# Designing a minibinder against an SsgA family regulator

The target is an SsgA family sporulation/cell division regulator from Streptomycetaceae.

Target sequence: MTCPETPRIPSQRRPAGSCAVPLELRAVVCPGITVSVAACLRYDPAEPYAVYLDNHTDLDEPITWMFARDLLAAGMDAWAGTGDVSVHPGTGATSQTLFIALGGENGTVVLRAEAAPVKAFLTATERIVPFGAEPRHLDLDGLLHRLLEERPPEPDR

Starting binder sequence: PRRMYAYLVIKENGEIYITDEDKDKIKKEEGVKKIIRLMIEVDDDIKNFKLPIPKYNYLKLLFVR

The two are predicted to dock like this:
Amino acid sequence: MTCPETPRIPSQRRPAGSCAVPLELRAVVCPGITVSVAACLRYDPAEPYAVYLDNHTDLDEPITWMFARDLLAAGMDAWAGTGDVSVHPGTGATSQTLFIALGGENGTVVLRAEAAPVKAFLTATERIVPFGAEPRHLDLDGLLHRLLEERPPEPDR
Amino acid sequence: PRRMYAYLVIKENGEIYITDEDKDKIKKEEGVKKIIRLMIEVDDDIKNFKLPIPKYNYLKLLFVR
């Protein structure tokens, strides 16, 4: 018996520094009844303002929700979001829990997550792209070049 | 809390329900589009929980979009 060496796994053909964290969610069916959801939070510095939440099943393709990294971060401390996605922390007996509401025209599902892995994910994203530095990582050369060509430079800056 | 397996059944006609029926029996129903395995957790103080849960559409936001 030996401990096999895990080979170095090449990343996808995306910019280096992407991160993904597995996340066990509890979808609230009704009071006192929840469903386990195997999920994954993903961050790609090429889209530095966004996070992706993949909801997996025993089937092939997950269903993915995209929302603002700032929304997720703000939701760790207070109620955040007004659209299809909102995030807030728990209180009292649920103080280590984060609530994520996903919605649409036909209803809302509430997901409970342990706050710690979400915080770890946000910390990992911040090591890749600090909050406030997003324009430098949004394919800055291409995007800023197009914006400057379409909009004249601001004279007082 | 009690933990049990169940299935989210999605029919071609848009009907969605949660059942603990055998997967092989579910596959034999007409119009079955998807069968998604769930693990349900029921708090101990819930005494009258039973399956099936008919017409439960909210989980489709996680699995059907």

Every structure and binding outcome here comes from computation, and none from measurement.

## Step 1: Ile40Thr

With Ile40Thr in the binder's third strand, predicted affinity decreases sharply from the starting design, our first baseline. Ile40 only grazes target Arg26, Ile33, Thr34 and Val35, yet the threonine variant cannot be placed reliably. The isoleucine may support the strand through hydrophobic packing that a smaller, polar residue cannot supply.

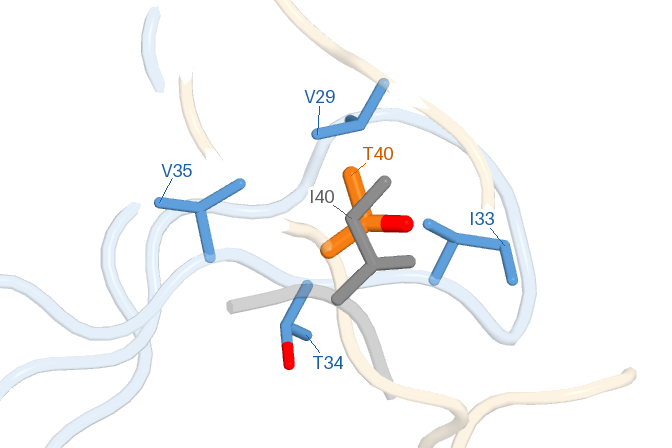
Ile40Thr beside target Val29, Ile33, Thr34 and Val35, with the old side chain gray, the new one orange and target residues blue. The close-ups each come from a single predicted structure, whose polar contacts are dashed; the text counts only contacts that most of the models share.

## Step 2: Leu62Ser

Leu62Ser, in the binder's second helix, is predicted to be strongly deleterious. Leu62 rests against target Asn55, Val109 and Leu111, whereas serine yields no dependable model of the complex. A short hydroxyl side chain probably leaves this largely hydrophobic patch unfilled.

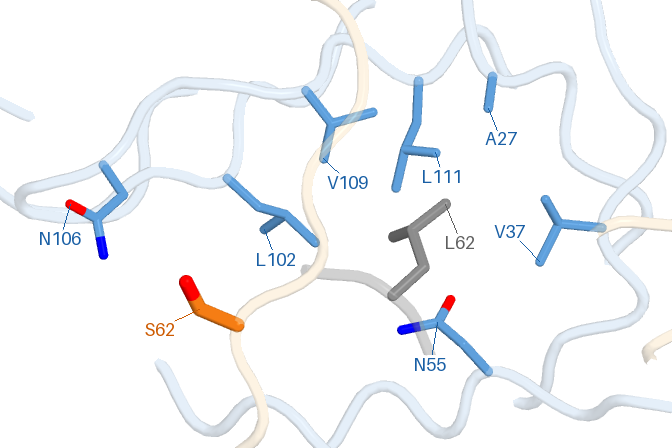
Leu62Ser, overlaid on the baseline pose, with target Val37, Asn55, Val109 and Leu111.

## Step 3: Ile46Val

The binder loop replacement Ile46Val is predicted to be neutral, so the baseline stays. Both residues lie against target Gly32, suggesting that this contact does not need isoleucine's extra carbon.

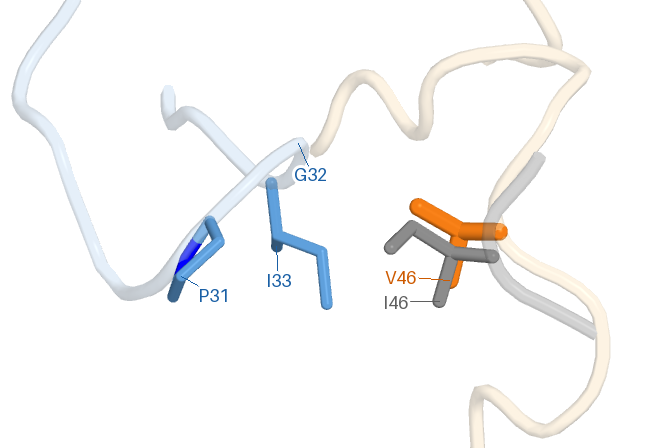
Ile46Val near target Pro31, Gly32 and Ile33.

## Step 4: Leu59Tyr

Leu59Tyr, in the binder's second helix, is strongly disfavored by the calculation. Leucine brushes target Ala27 and Val35, and tyrosine adds only a glancing contact with Val29. These contacts do not explain the loss, though a bulky ring with a hydroxyl may suit such nonpolar surroundings poorly.

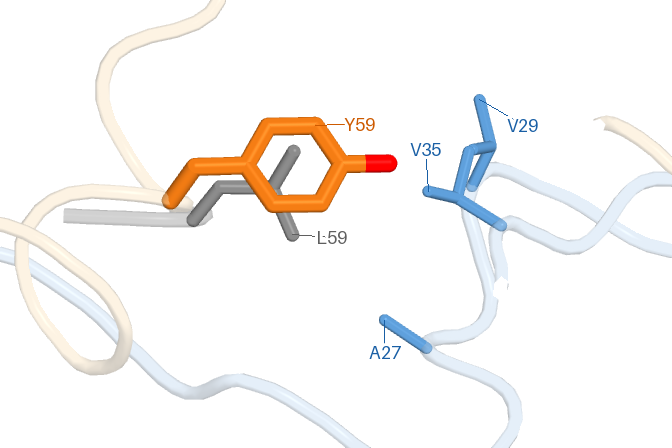
Leu59Tyr facing target Ala27, Val29 and Val35.

## Step 5: Leu59Phe

For Leu59Phe, the predicted effect is negative, though less so than for tyrosine. Phenylalanine presses against target Ala27, Val29, Val35 and Val109, making fuller contact than leucine to no benefit. A reasonable inference is that the ring carries one cost and tyrosine's hydroxyl another.

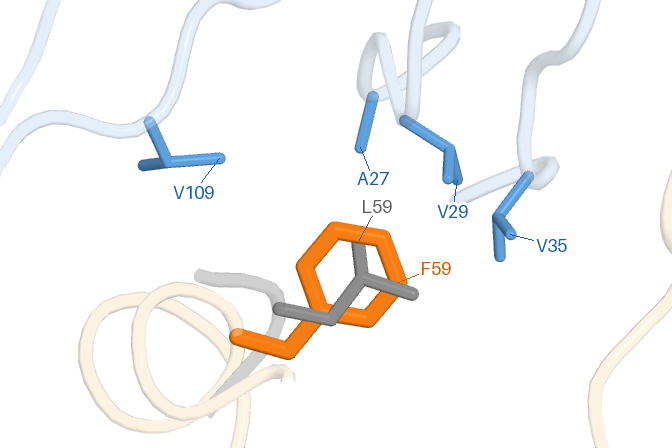
Leu59Phe among target Ala27, Val29, Val35 and Val109.

## Step 6: Phe63Leu and Val64Ile

Together, Phe63Leu in the second helix and Val64Ile in the following loop leave predicted affinity about unchanged, and neither is kept. Leucine preserves phenylalanine's packing against target Val37 and Thr57, while either residue at binder position 64 just skims target Ile63. Elsewhere, binder Glu41 stops packing against target Arg26. In this pairing, at least, position 63 need not be aromatic.

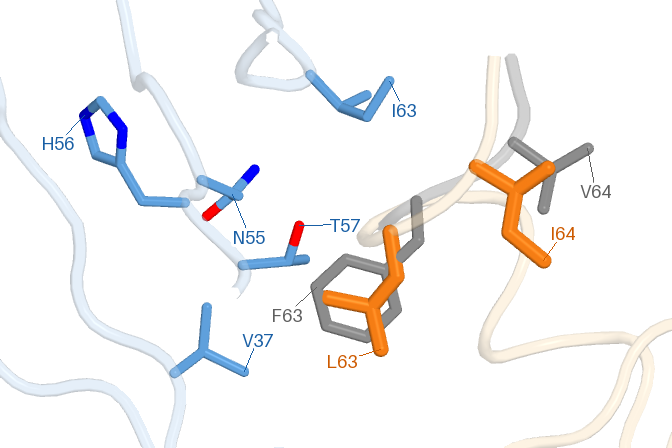
Phe63Leu and Val64Ile with target Val37, Thr57 and Ile63.

## Step 7: Phe63Ala

Predicted affinity decreases greatly with Phe63Ala. Alanine gives up target Val37 and Thr57 and scarcely reaches target Ile63. The binder shifts: its Ile53 meets target Val29, but losses include the backbone hydrogen bond from its Leu61 to target Trp65. A larger side chain at position 63 seems to help hold the binder in place.

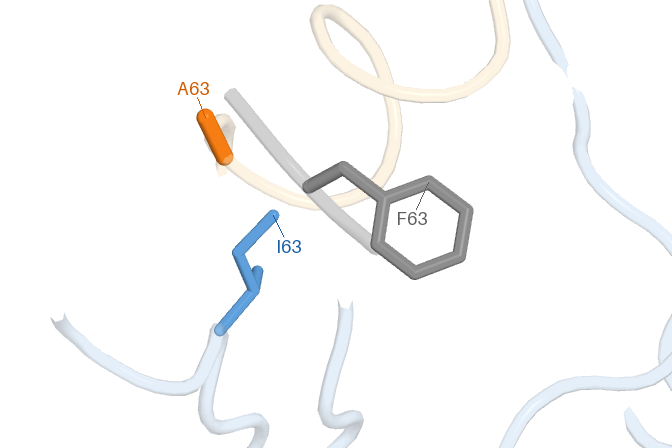
Phe63Ala near target Ile63, with the baseline binder overlaid on the variant's pose.

## Step 8: Met39Arg and Tyr56His

Combining Met39Arg in the third strand with Tyr56His in the second helix is predicted to be highly deleterious. Arginine keeps the backbone hydrogen bond with target Ser36 but loses methionine's packing there. Histidine loses tyrosine's packing and hydrogen bond with target Val29 and merely brushes Gly107. The binder moves, and new contacts, including a salt bridge from its Asp43 to target Arg112, do not compensate. Neither replacement can be blamed alone.

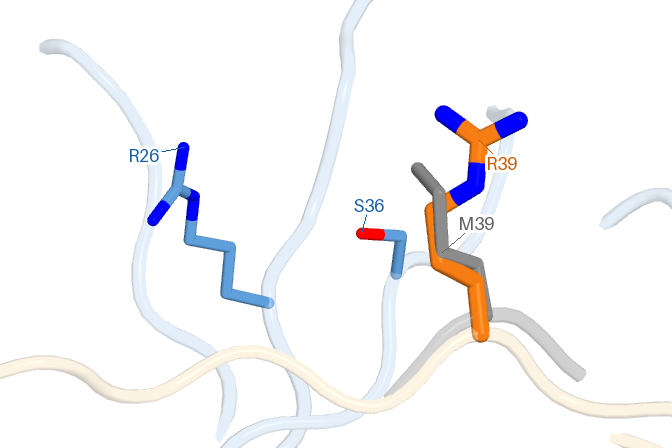
Met39Arg beside target Arg26 and Ser36.

## Step 9: Asp43Glu

Asp43Glu, in a binder loop, has a neutral predicted effect and is not retained. Both residues lie against target Gly32 and hydrogen-bond to it backbone to backbone, which probably explains why lengthening the side chain matters little.

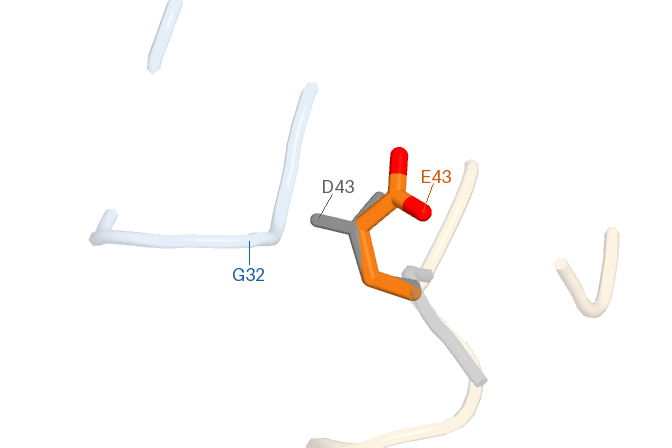
Asp43Glu next to target Gly32.

## Step 10: Leu61Pro

Leu61Pro, in the second helix, is disfavored by the calculation. Proline keeps the hydrogen bond to target Trp65 and the packing with Trp65 and Val109, but loses Thr108. Nearby, binder Phe63 leaves target Val37 and Thr57 for His56. Proline's constrained backbone may distort the helix and displace its neighbors.

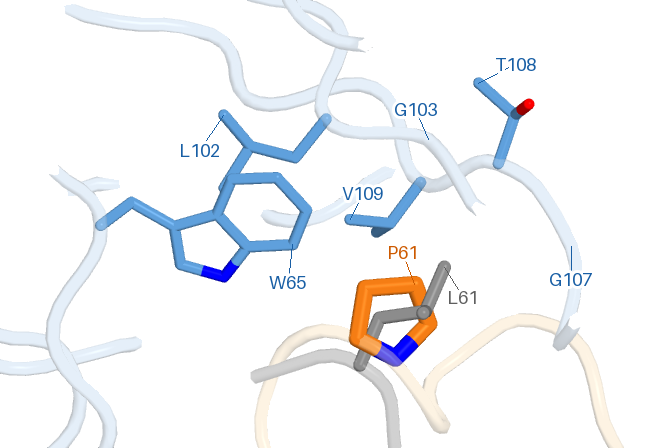
Leu61Pro with target Trp65, Thr108 and Val109.

## Step 11: Asp43Leu and Leu62Val

The predicted effect of Asp43Leu with Leu62Val is strongly negative. In the baseline, binder Asp43 meets target Gly32 and binder Leu62 meets target Asn55, Val109 and Leu111; the variant finds no convincing bound arrangement. The lost loop charge, the shorter helix side chain or both could be responsible.

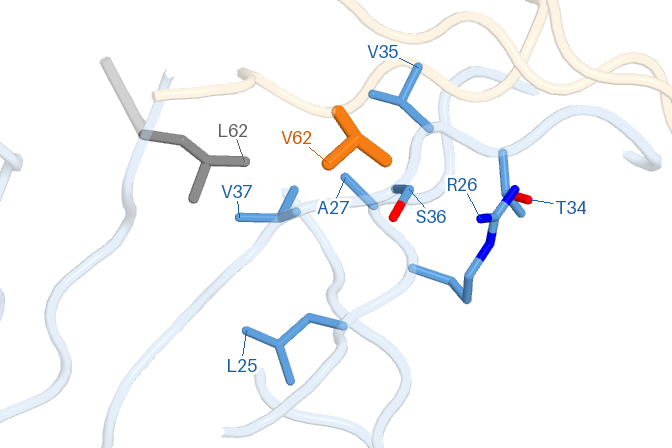
Leu62Val, overlaid on the baseline pose, with target Ala27, Val35 and Val37.

## Step 12: Leu59Glu

With Leu59Glu, predicted affinity decreases steeply. Leucine sits lightly against target Ala27 and Val35, while the glutamate variant gives no trustworthy complex. Those nonpolar side chains offer a carboxylate no partner, so the three replacements tried here suggest a preference for moderate size and no polarity.

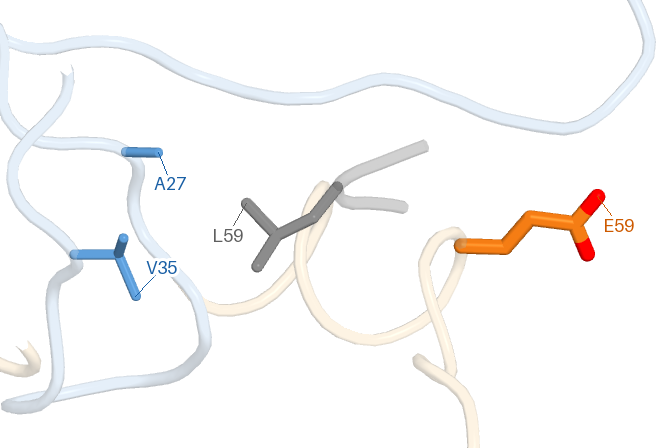
Leu59Glu, overlaid on the baseline pose, near target Ala27 and Val35.

## Step 13: Asn57Glu

With Asn57Glu, in the second helix, predicted affinity increases, and this variant becomes the baseline. Neither residue makes lasting contact with the target, but the interface rearranges. Binder Ile53 gains target Val29 and Ile33, and binder Pro54 gains target Cys30. Meanwhile binder Tyr56 releases target Val29, and binder Val42 releases target Ile33. The benefit appears indirect, perhaps arising from how the helix and preceding loop settle.

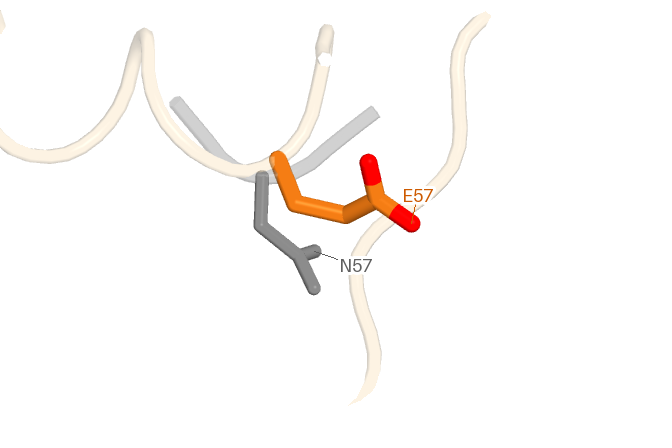
Asn57Glu, with no target residue close enough to be drawn.

## Step 14: Tyr58Leu and Leu62Val

Tyr58Leu and Leu62Val, both in the second helix, are together strongly disfavored by the calculation. Leu58 adds target Val109 to tyrosine's contacts with Gly107 and Thr108, and binder Val62 adds target Val37 to Val109 and Leu111. However, binder Ile36 loses target Thr57, and binder Arg37 loses its backbone hydrogen bond to target Asp58. Local gains may come at the strand's expense, though this step cannot separate the two replacements.

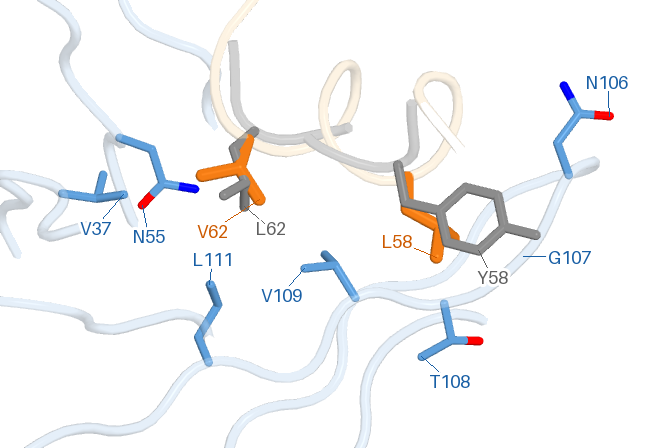
Tyr58Leu and Leu62Val with target Val37, Gly107, Thr108, Val109 and Leu111.

## Step 15: Ala6Arg

Ala6Arg, in the binder's first strand, is predicted to be deleterious. Neither residue engages the target consistently, and binder Val42 even regains target Ile33, so the contacts offer no explanation. A long, charged side chain might disturb the binder's own fold.

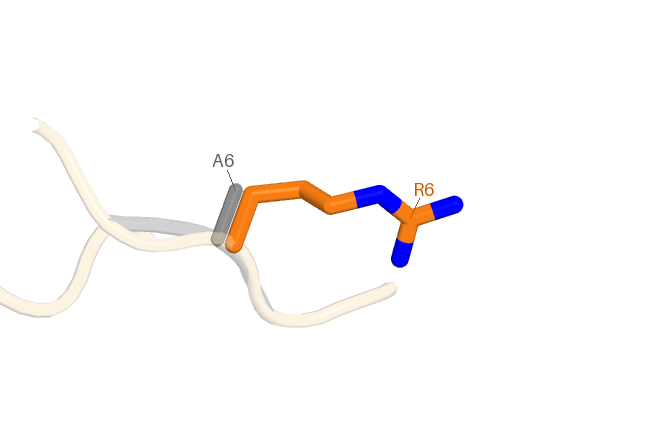
Ala6Arg, with no target residue within drawing range.

## Step 16: Leu62Val

On its own, Leu62Val has a large negative predicted effect. Leucine packs against target Val109 and Leu111, whereas the valine variant has no reliable placement. This replacement could therefore account for the losses in steps 11 and 14. Taken with serine, it suggests that the site needs leucine's reach and shape as well as its hydrophobicity.

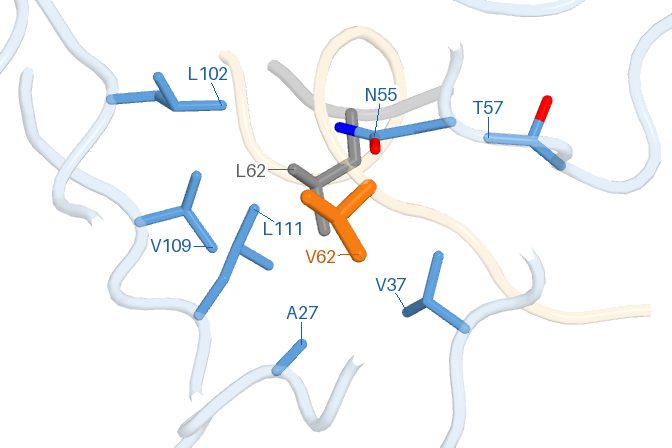
Leu62Val among target Val37, Asn55, Val109 and Leu111.

## Step 17: Ile10Val and Tyr58Leu

Ile10Val in the first strand, paired with Tyr58Leu, is predicted to be beneficial, and both join the baseline. Position 10 has no persistent target contact before or after. Leu58 keeps target Gly107 but drops Thr108, which binder Leu61 also loses, while binder Leu59 settles against target Val35. The helix may sit more comfortably, but neither replacement can take sole credit.

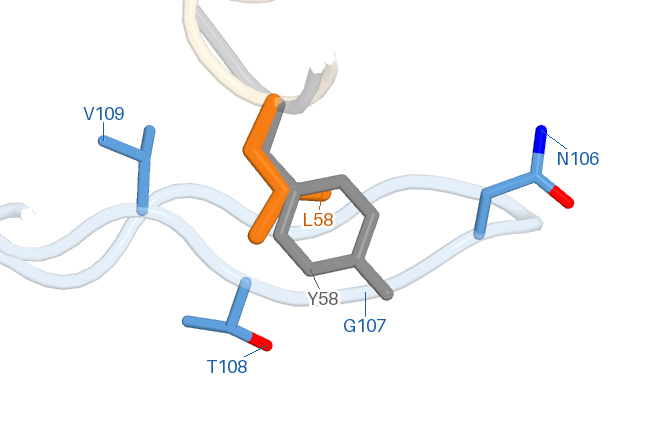
Tyr58Leu beside target Asn106, Gly107, Thr108 and Val109.

## Step 18: Phe63Ile

Predicted affinity decreases sharply with Phe63Ile. Isoleucine loses target Val37 and Thr57 and only grazes target Ile63. The binder's third strand also loses contacts with target Thr57, Asp58 and Leu59. Since leucine is tolerated in step 6, shape probably matters: isoleucine branches next to the backbone and, like alanine, may fail to fill this site.

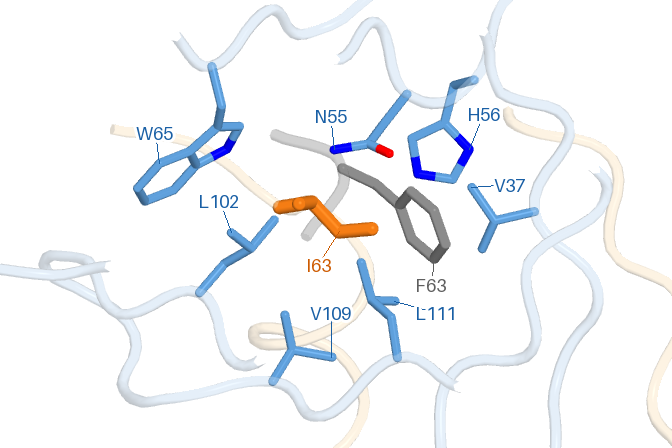
Phe63Ile near target Val37, Asn55 and His56, with the baseline binder overlaid on the variant's pose.

## The final design and what the target wants

The best design comes from step 17 and carries Ile10Val, Asn57Glu and Tyr58Leu. Its predicted affinity is far above that of the starting design, and its interface is modelled with confidence.

Final binder sequence: PRRMYAYLVVKENGEIYITDEDKDKIKKEEGVKKIIRLMIEVDDDIKNFKLPIPKYELLKLLFVR

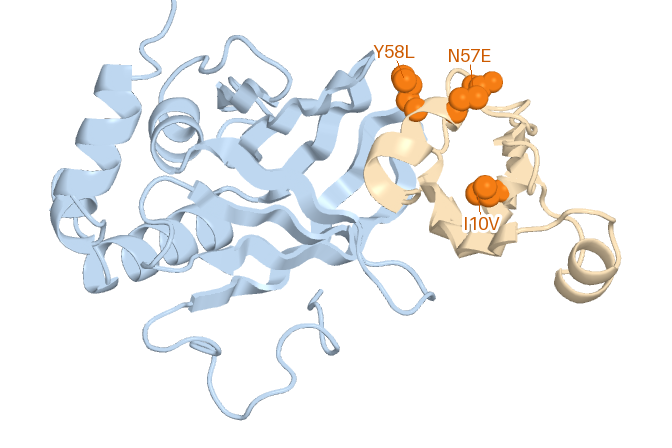
The final complex, with the target pale blue, the binder pale orange, and the side chains from Ile10Val, Asn57Glu and Tyr58Leu as orange spheres.

The predictions favor a binder that pairs backbone to backbone with the target, joining binder Met39, Glu41 and Asp43 to target Ser36, Thr34 and Gly32. Binder Arg37 and Leu61 add backbone hydrogen bonds to target Asp58 and Trp65. Salt bridges link binder Glu41 to target Arg26 and binder Arg65 to target Glu61, while binder Phe49, Ile53 and Pro54 cover target Val29, Cys30 and Ile33.

In the second helix, the calculation favors hydrophobic side chains of particular shapes: leucine at 62 against target Val109 and Leu111, leucine at 59 against target Val35, and phenylalanine, or possibly leucine, at 63 against target Val37 and Thr57. It also favors binder Ile40, Glu57 and the combination of Val10 with Leu58, and tolerates conservative changes at 43 and 46.

The predictions argue against small or beta-branched residues at binder positions 62 and 63, aromatic or acidic ones at 59, proline at 61, threonine at 40, arginine at 6, and Arg39 combined with His56. Extra contacts alone are a poor guide, and the favored designs seat the helix while preserving the third strand's hold on the target.